# Designing a nanobody against a bacterial nucleotidase

The surface this nanobody covers on a bacterial nucleotidase is made mostly of two helical stretches and the loops that follow them, with hydrophobic side chains lying among charged ones. All structures and binding outcomes here come from computation, not from measurement.

The target sequence: MRLGIDIGKVIINGPAHPEGGDTAFFTGDTARMLRTPAMPGSFEAIARLVALFDGRVWLVSKCGERVRRRTVEWLGHHDFAGRTGIPPDRVRFCRRRPDKAIHCAELGLTHFVDDTLEVHEALRGLVPHLYLFGPQAAVPAWTRHTPVWTDVEEAVTATFAGTPAGRDR

The starting nanobody: EVQLVESGGGLVQPGGSLTLSCAASGFTFSRYAMAWYRQAPGKKRELVAAISNIGRPAYMDSVKGRFTISRDNAKNSVYLQMNSLRAEDTAVYYCARLGNPNDPDRSWGQGTLVTVSS

In silico complex, binder last:
């Protein structure tokens, strides 16, 4: 079992920034960018999932180079690696949302959490367990809607319940 | 039970084309994503291309625009069309069945050798 997690609007809660939402993360000065809040419960939930997946958890994010640098800086500032157990070398970046599919295939990901339906469409039939995170206008029947991190933990954990250890091969 | 049999490998000149095929049996082919991997001498096995069970392809940057992955669920087969071949494409090519919710582990074929040389 191998878990992939999106960063934007799944871990980094840019829209909830009190000093201008996403603008503060993307265009604000460094101090303002670093004050961008985490998605509620994300670090704690991810730490528990890292234990459940025996450390087999990766971050997969779409962004340009400037946002990549800010994202890496934000994760470092909030001690994401120390608090969750996901080391920096397990963070993957790509240029376009559909390009997440090749990273998922390369990493052999079995579970993926992302807030963007376009990503879910690209991963459909490639990644066994898809979790559409956050508020959504419409949820296709072939993906599981998980609005908040407690929903993610419940849905993901259920894929381990009742399964004998030898069946997880 | 799961069997993946690659074919179509061989010797080809730089700039040439080759089509690899993979015949699958022992599982419900249409329910699984499929992939091609390759392993050059002295290197780790690397992903080349993947195709979802609904036919969506994905490619590594090194082959994008030159290789095309496709599948035919009626023939339980997956294909790799390789165009504009280069010396660095020389490798053993492996067909793989990717995991699904009930069986998350990959399965591998035995490989077919592609040699790109003048």
């Amino acid at each position: 079992m191998r878990l992939g997690i999106d960063i934007g609007k799944v871990i980094i809660n840019g829209p909830a920034h009190p000093e201008g939402g996403d603008t503060a993360f993307f265009t604000g000065d460094t101090a303002r960018m670093l004050r961008t809040p985490a998605m509620p419960g994300s670090f704690e939930a991810i730490a528990r999932l890292v234990a459940l997946f025996d450390g087999r958890v990766w971050l997969v994010s779409k962004c340009g180079e400037r946002v990549r640098r800010r994202t890496v800086e934000w994760l470092g500032h909030h001690d994401f690696a120390g608090r969750t157990g996901i080391p920096p070398d397990r963070v993957r970046f790509c240029r376009r949302r559909p390009d997440k599919a090749i990273h998922c295939a390369e990493l052999g990901l079995t579970h993926f959490v992302d807030d963007t339906l376009e990503v879910h469409e690209a991963l459909r039939g490639l990644v066994p367990h898809l979790y559409l995170f956050g508020p959504q206008a419409a949820v296709p029947a072939w993906t599981r809607h998980t609005p908040v991190w407690t929903d993610v933990e419940e849905a993901v954990t259920a894929t381990f319940a009742g399964t004998p250890a030898g069946r997880d091969r | 039970e799961v069997q993946l049999v690659e074919s179509g490998g061989g010797l080809v000149q730089p700039g040439g084309s080759l089509t690899l095929s993979c015949a699958a049996s022992g599982f419900t082919f249409s329910r699984y994503a499929m992939a091609w991997y390759r392993q050059a001498p002295g290197k780790k096995r690397e992903l080349v291309a993947a195709i979802s069970n609904i036919g969506r392809p994905a490619y590594m940057d090194s082959v994008k625009g030159r290789f095309t992955i496709s599948r035919d669920n009626a023939k339980n087969s997956v294909y790799l069309q390789m165009n504009s071949l280069r010396a660095e494409d020389t490798a053993v090519y492996y067909c793989a069945r990717l995991g699904n919710p009930n069986d998350p582990d990959r399965s591998w074929g035995q490989g077919t050798l592609v040699t790109v040389s003048s």

Numbering runs sequentially along each chain, with no antibody scheme. At the start, the binder's framework rests on the target helix carrying Ile102 and Ala105. Its CDR2 loop lies along target residues Glu121 to Leu126, and CDR3 reaches the target's Pro128 and His129.

1. What happens on changing the binder's arginine 106 to isoleucine? The design comes out far behind the start in the prediction. This CDR3 arginine only grazes target residues Ala105 to Gly108, yet with isoleucine the nanobody cannot be placed reliably. Such light contacts do not explain so large a loss.

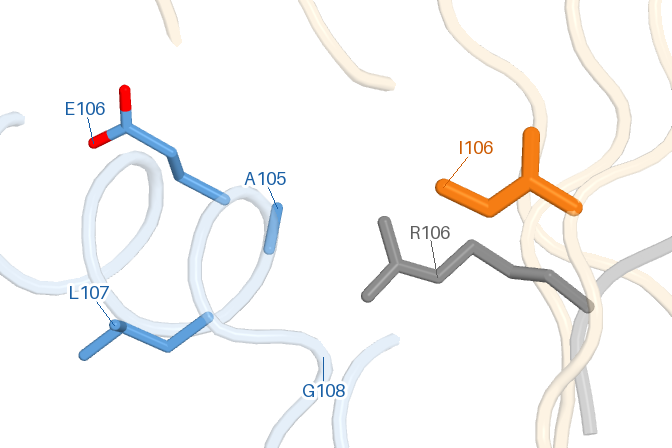
Arginine 106 (gray) to isoleucine (orange), with target Ala105 to Gly108 in blue. Dashes in these pictures mark polar contacts in a single prediction; a bond that most other predictions lack is treated as absent in the text.

2. How does proline 101 to valine, also in CDR3, fare? It comes out ahead in the prediction and becomes the running best. Both side chains rest against the target's Pro128 and His129, so the gain may come from freeing the backbone of proline's ring.

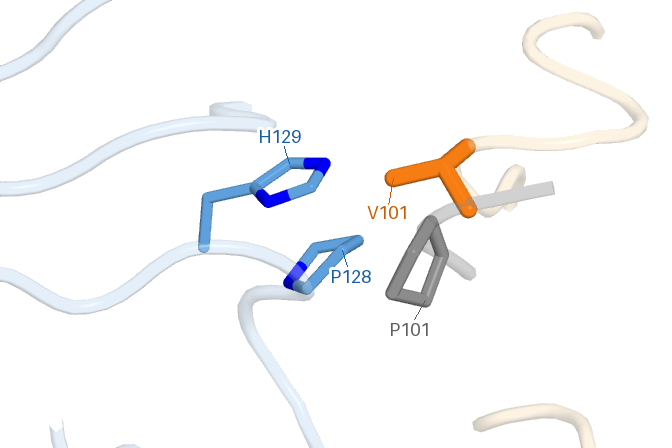
Proline 101 to valine, beside target Pro128 and His129.

3. What about arginine 56 to methionine in CDR2? The prediction puts it behind the running best. Arginine hydrogen-bonds to the backbone of target Glu121 and lies against that residue and Ala122. Methionine, which cannot donate such a bond, keeps no lasting contact.

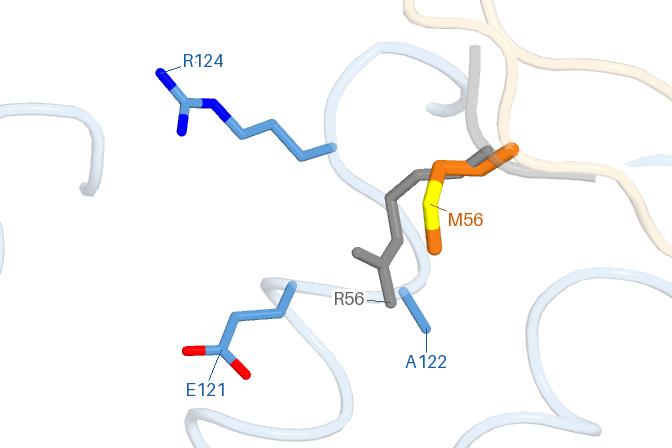
Arginine 56 to methionine, with target Glu121, Ala122 and Arg124.

4. Where does valine 101 to arginine leave the binder? Ahead in the prediction, and the edit is carried forward. Arginine keeps the contacts with target Pro128 and His129 and adds a hydrogen bond to the Pro128 backbone, the likely source of the gain.

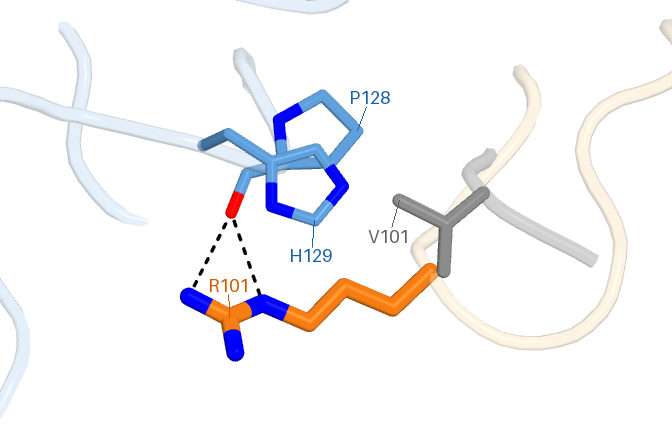
Valine 101 to arginine, beside target Pro128 and His129.

5. What does tyrosine 59 to aspartate do in CDR2? This variant falls far behind the running best in the prediction. Either residue only brushes target Ile102, but binder Met60 loses contact with target Glu106, and binder Lys64 loses its salt bridge to target Asp99. Swapping a ring for a negative charge near these acidic residues may unsettle the whole patch.

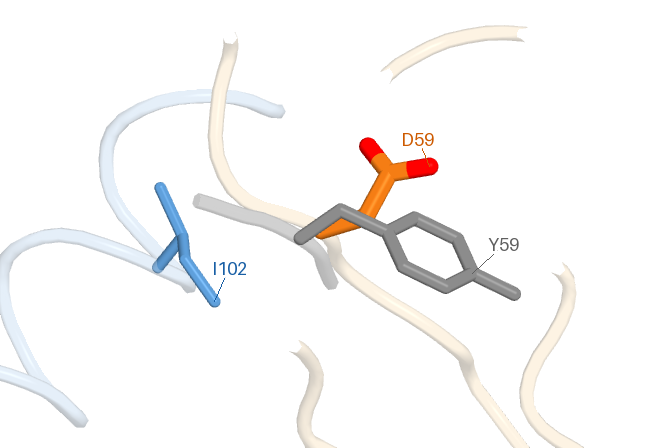
Tyrosine 59 to aspartate, near target Ile102.

6. How does the binder respond to arginine 101 to tryptophan? It comes out far behind in the prediction. Where arginine bonds to the backbone of target Pro128, tryptophan yields no dependable model of the complex. Its broad, rigid rings probably cannot fit where a flexible chain does.

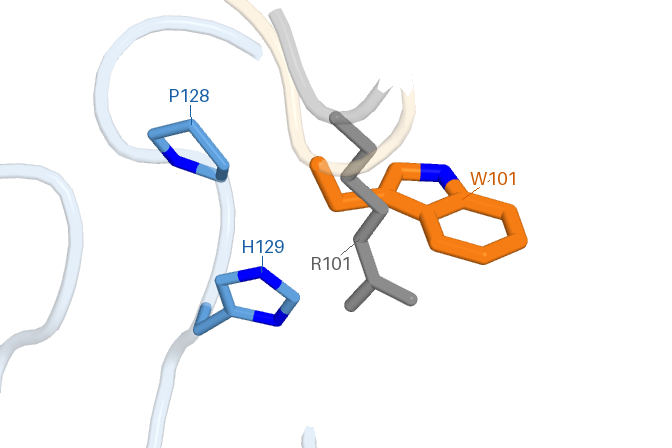
Arginine 101 to tryptophan, beside target Pro128 and His129.

7. And the binder's arginine 56 to tyrosine? The prediction leaves it far behind the running best. Arginine bonds to the backbone of target Glu121 and touches Ala122, while with tyrosine the binder's placement becomes uncertain. Together with methionine, this suggests that arginine's reach and charged tip both matter.

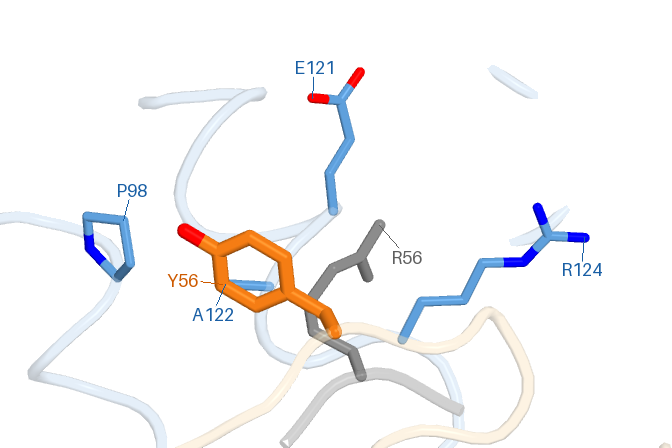
Arginine 56 to tyrosine, with target Pro98, Glu121, Ala122 and Arg124.

8. What follows from serine 52 to isoleucine in CDR2? The design lands far behind in the prediction. Isoleucine still meets target Gly125 and Leu126, but the nanobody shifts: its Asn53 loses a backbone hydrogen bond to Gly125, and its Ala33 leaves Leu126. New contacts, including a bond from binder Tyr37 to the backbone of target Ala105, apparently do not compensate.

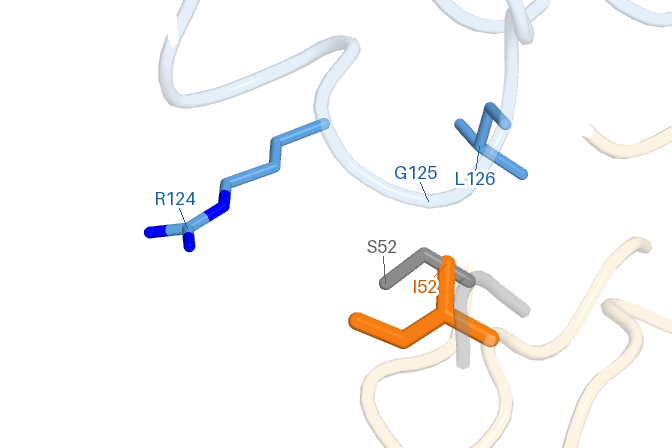
Serine 52 to isoleucine, with target Arg124, Gly125 and Leu126.

9. How does serine 52 to threonine compare with the running best? It comes out behind in the prediction. Threonine keeps serine's neighbors, but the binder again shifts, losing the same Asn53 and Ala33 contacts and bringing its Glu46 near the like-charged target Glu106. Even one added methyl group seems to crowd this spot.

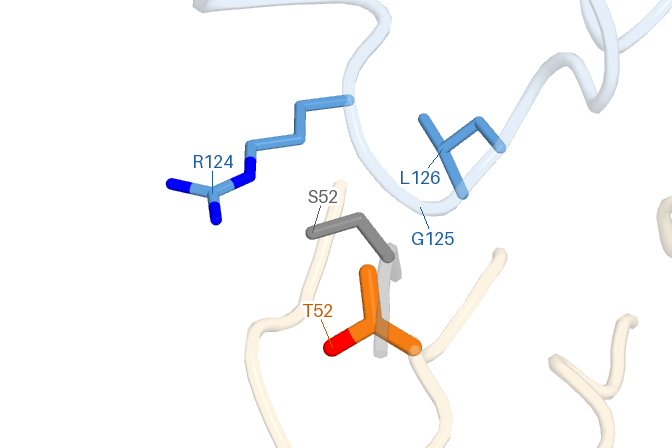
Serine 52 to threonine, with target Arg124, Gly125 and Leu126.

10. What comes of aspartate 103 to glutamine in CDR3? The two designs finish about level in the prediction, and aspartate stays. Neither side chain holds a steady contact with the target, which may be why removing the charge matters little.

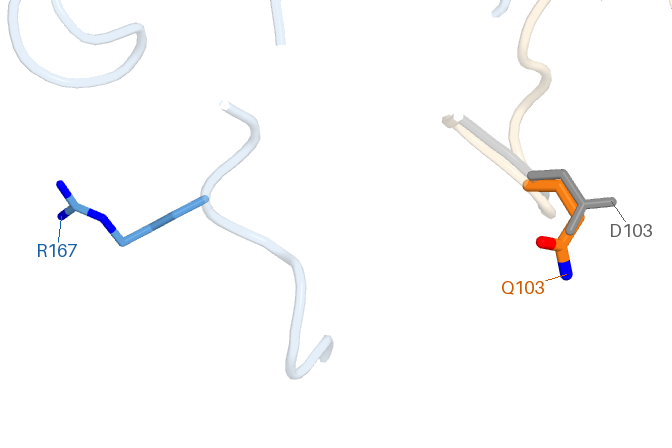
Aspartate 103 to glutamine, shown with target Arg167.

11. What if the binder's arginine 101 changes to alanine? In the prediction, it drops behind the running best. Alanine only skims target Pro128 and His129 and loses the bond to the Pro128 backbone. Binder Ser52 gains a bond to the backbone of target Arg124, seemingly too little in exchange.

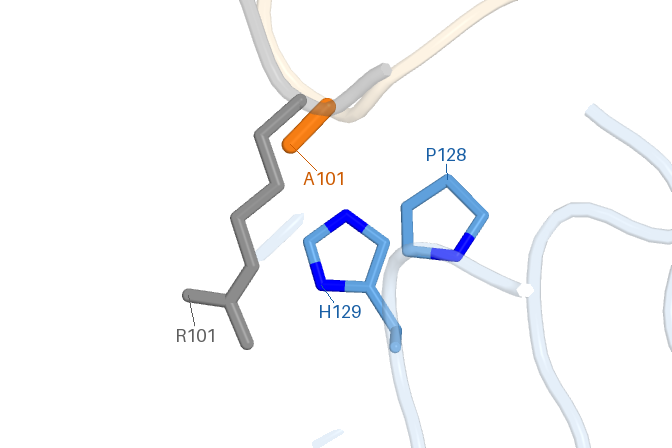
Arginine 101 to alanine, beside target Pro128 and His129.

12. How does glycine 99 to proline in CDR3 turn out? It comes out far ahead in the prediction and is the new running best. Glycine hardly reaches target Pro128, whereas proline settles against target Gly108 and Thr110. Binder Tyr37 gains a hydrogen bond to the backbone of target Ala105, and binder Arg101 gains one to target His129. In exchange, binder Met60 leaves target Ile102 and Glu106, Arg101 loses its packing against Pro128, and binder Arg106 nears the like-charged target Arg2. Proline plausibly adds surface while stiffening the loop in a useful shape.

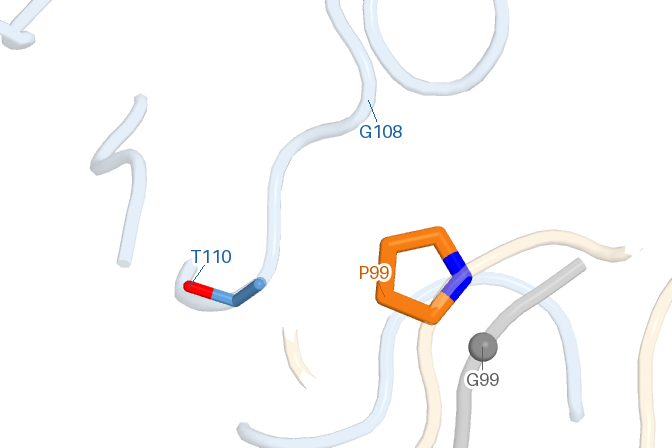
Glycine 99 to proline, with target Gly108 and Thr110.

13. What is the effect of isoleucine 54 to leucine in CDR2? The prediction is roughly a tie, so isoleucine remains. Both lean on target Arg124, which appears to accept either branching pattern.

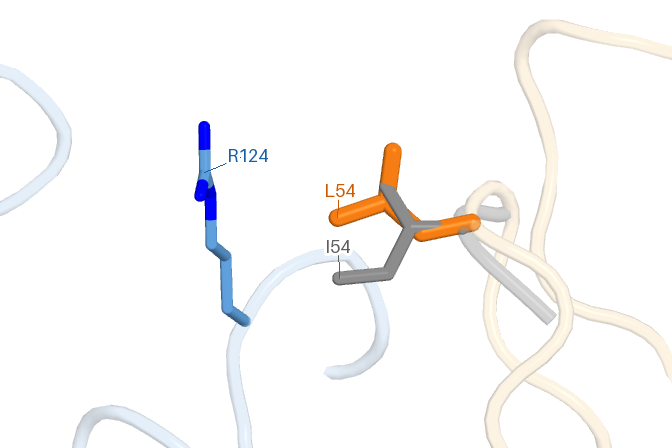
Isoleucine 54 to leucine, beside target Arg124.

14. Where does asparagine 100 to arginine in CDR3 place? Far behind the running best in the prediction. Both residues make only glancing contact with target Pro128, but the binder's neighboring Arg101 loses its hydrogen bonds to Pro128 and His129. A second long, positive side chain may push it out of position.

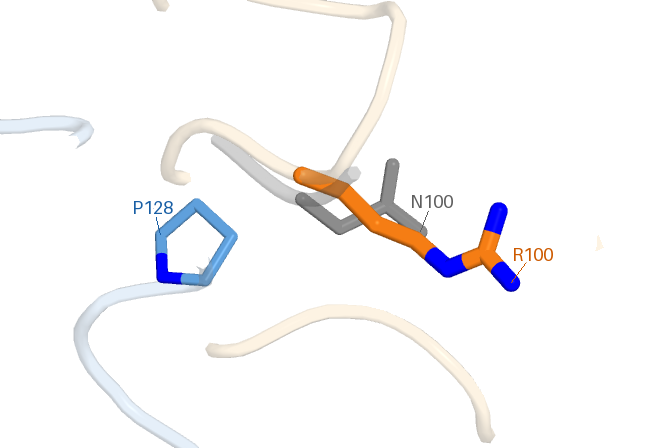
Asparagine 100 to arginine, near target Pro128.

15. What about leucine 98 to phenylalanine in the same loop? The edit comes out far behind in the prediction. The ring keeps leucine's contact with target Ala105 and adds Leu126, and binder Met60 regains its contacts. However, binder Tyr37 loses its bond to Ala105 and binder Pro99 leaves target Thr110, suggesting that the extra bulk displaces more valuable interactions.

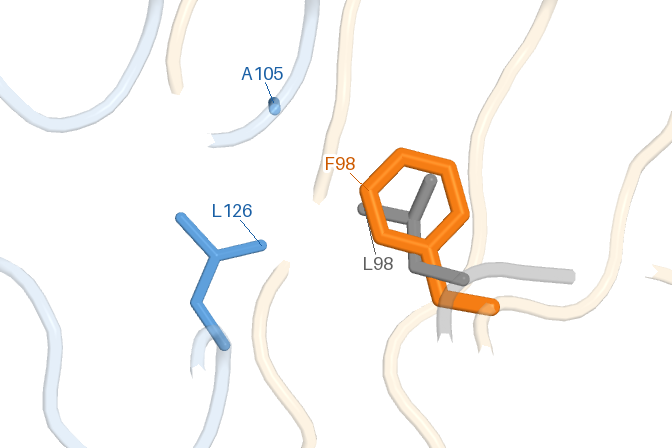
Leucine 98 to phenylalanine, with target Ala105 and Leu126.

16. How does alanine 50 to histidine in CDR2 fare? The prediction puts it far behind the running best. Alanine lightly touches target Ala105 and Leu126, and with histidine no reliable arrangement of the complex emerges. There is probably too little room for a ring.

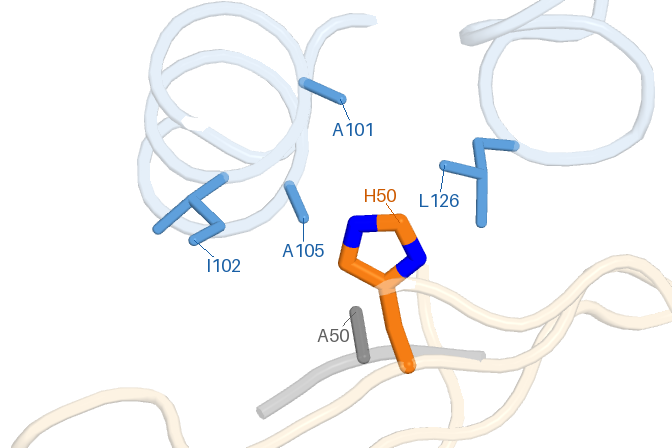
Alanine 50 to histidine, with target Ala101, Ile102, Ala105 and Leu126.

The overall best is the design from trial 12, far ahead of the start in the prediction and with a confidently modelled interface. It carries glycine 99 to proline and, by way of valine, proline 101 to arginine.

Its sequence: EVQLVESGGGLVQPGGSLTLSCAASGFTFSRYAMAWYRQAPGKKRELVAAISNIGRPAYMDSVKGRFTISRDNAKNSVYLQMNSLRAEDTAVYYCARLPNRNDPDRSWGQGTLVTVSS

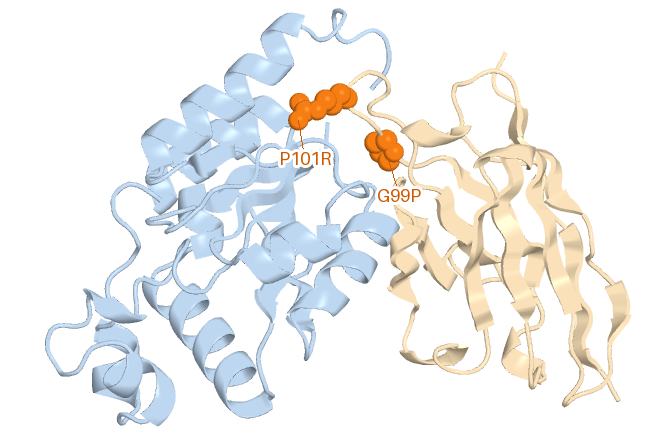
The final complex, with the target pale blue, the binder pale orange, and binder Pro99 and Arg101 as orange spheres.

What does this target want from a binder? In CDR3, the predictions favor proline at 99 against target Gly108 and Thr110, and a long, flexible hydrogen-bond donor, arginine, at 101 for target Pro128 and His129. They prefer leucine to phenylalanine at 98, and arginine to isoleucine at 106.

In CDR2, they favor small residues at 50 and 52, with binder Asn53 bonded backbone to backbone with target Gly125. Position 54 takes isoleucine or leucine, and 56 does best with arginine, although the final model keeps only its contact with target Ala122. The framework contributes too: binder Leu47 rests on the target helix, Tyr37 bonds to its backbone, and Lys64 pairs with target Asp99.

The predictions disfavor extra bulk at binder positions 50, 52 and 98, aromatic rings at 56 and 101, aspartate at 59 and arginine at 100. Those last two show that a residue scarcely touching the target can still decide whether its neighbors do.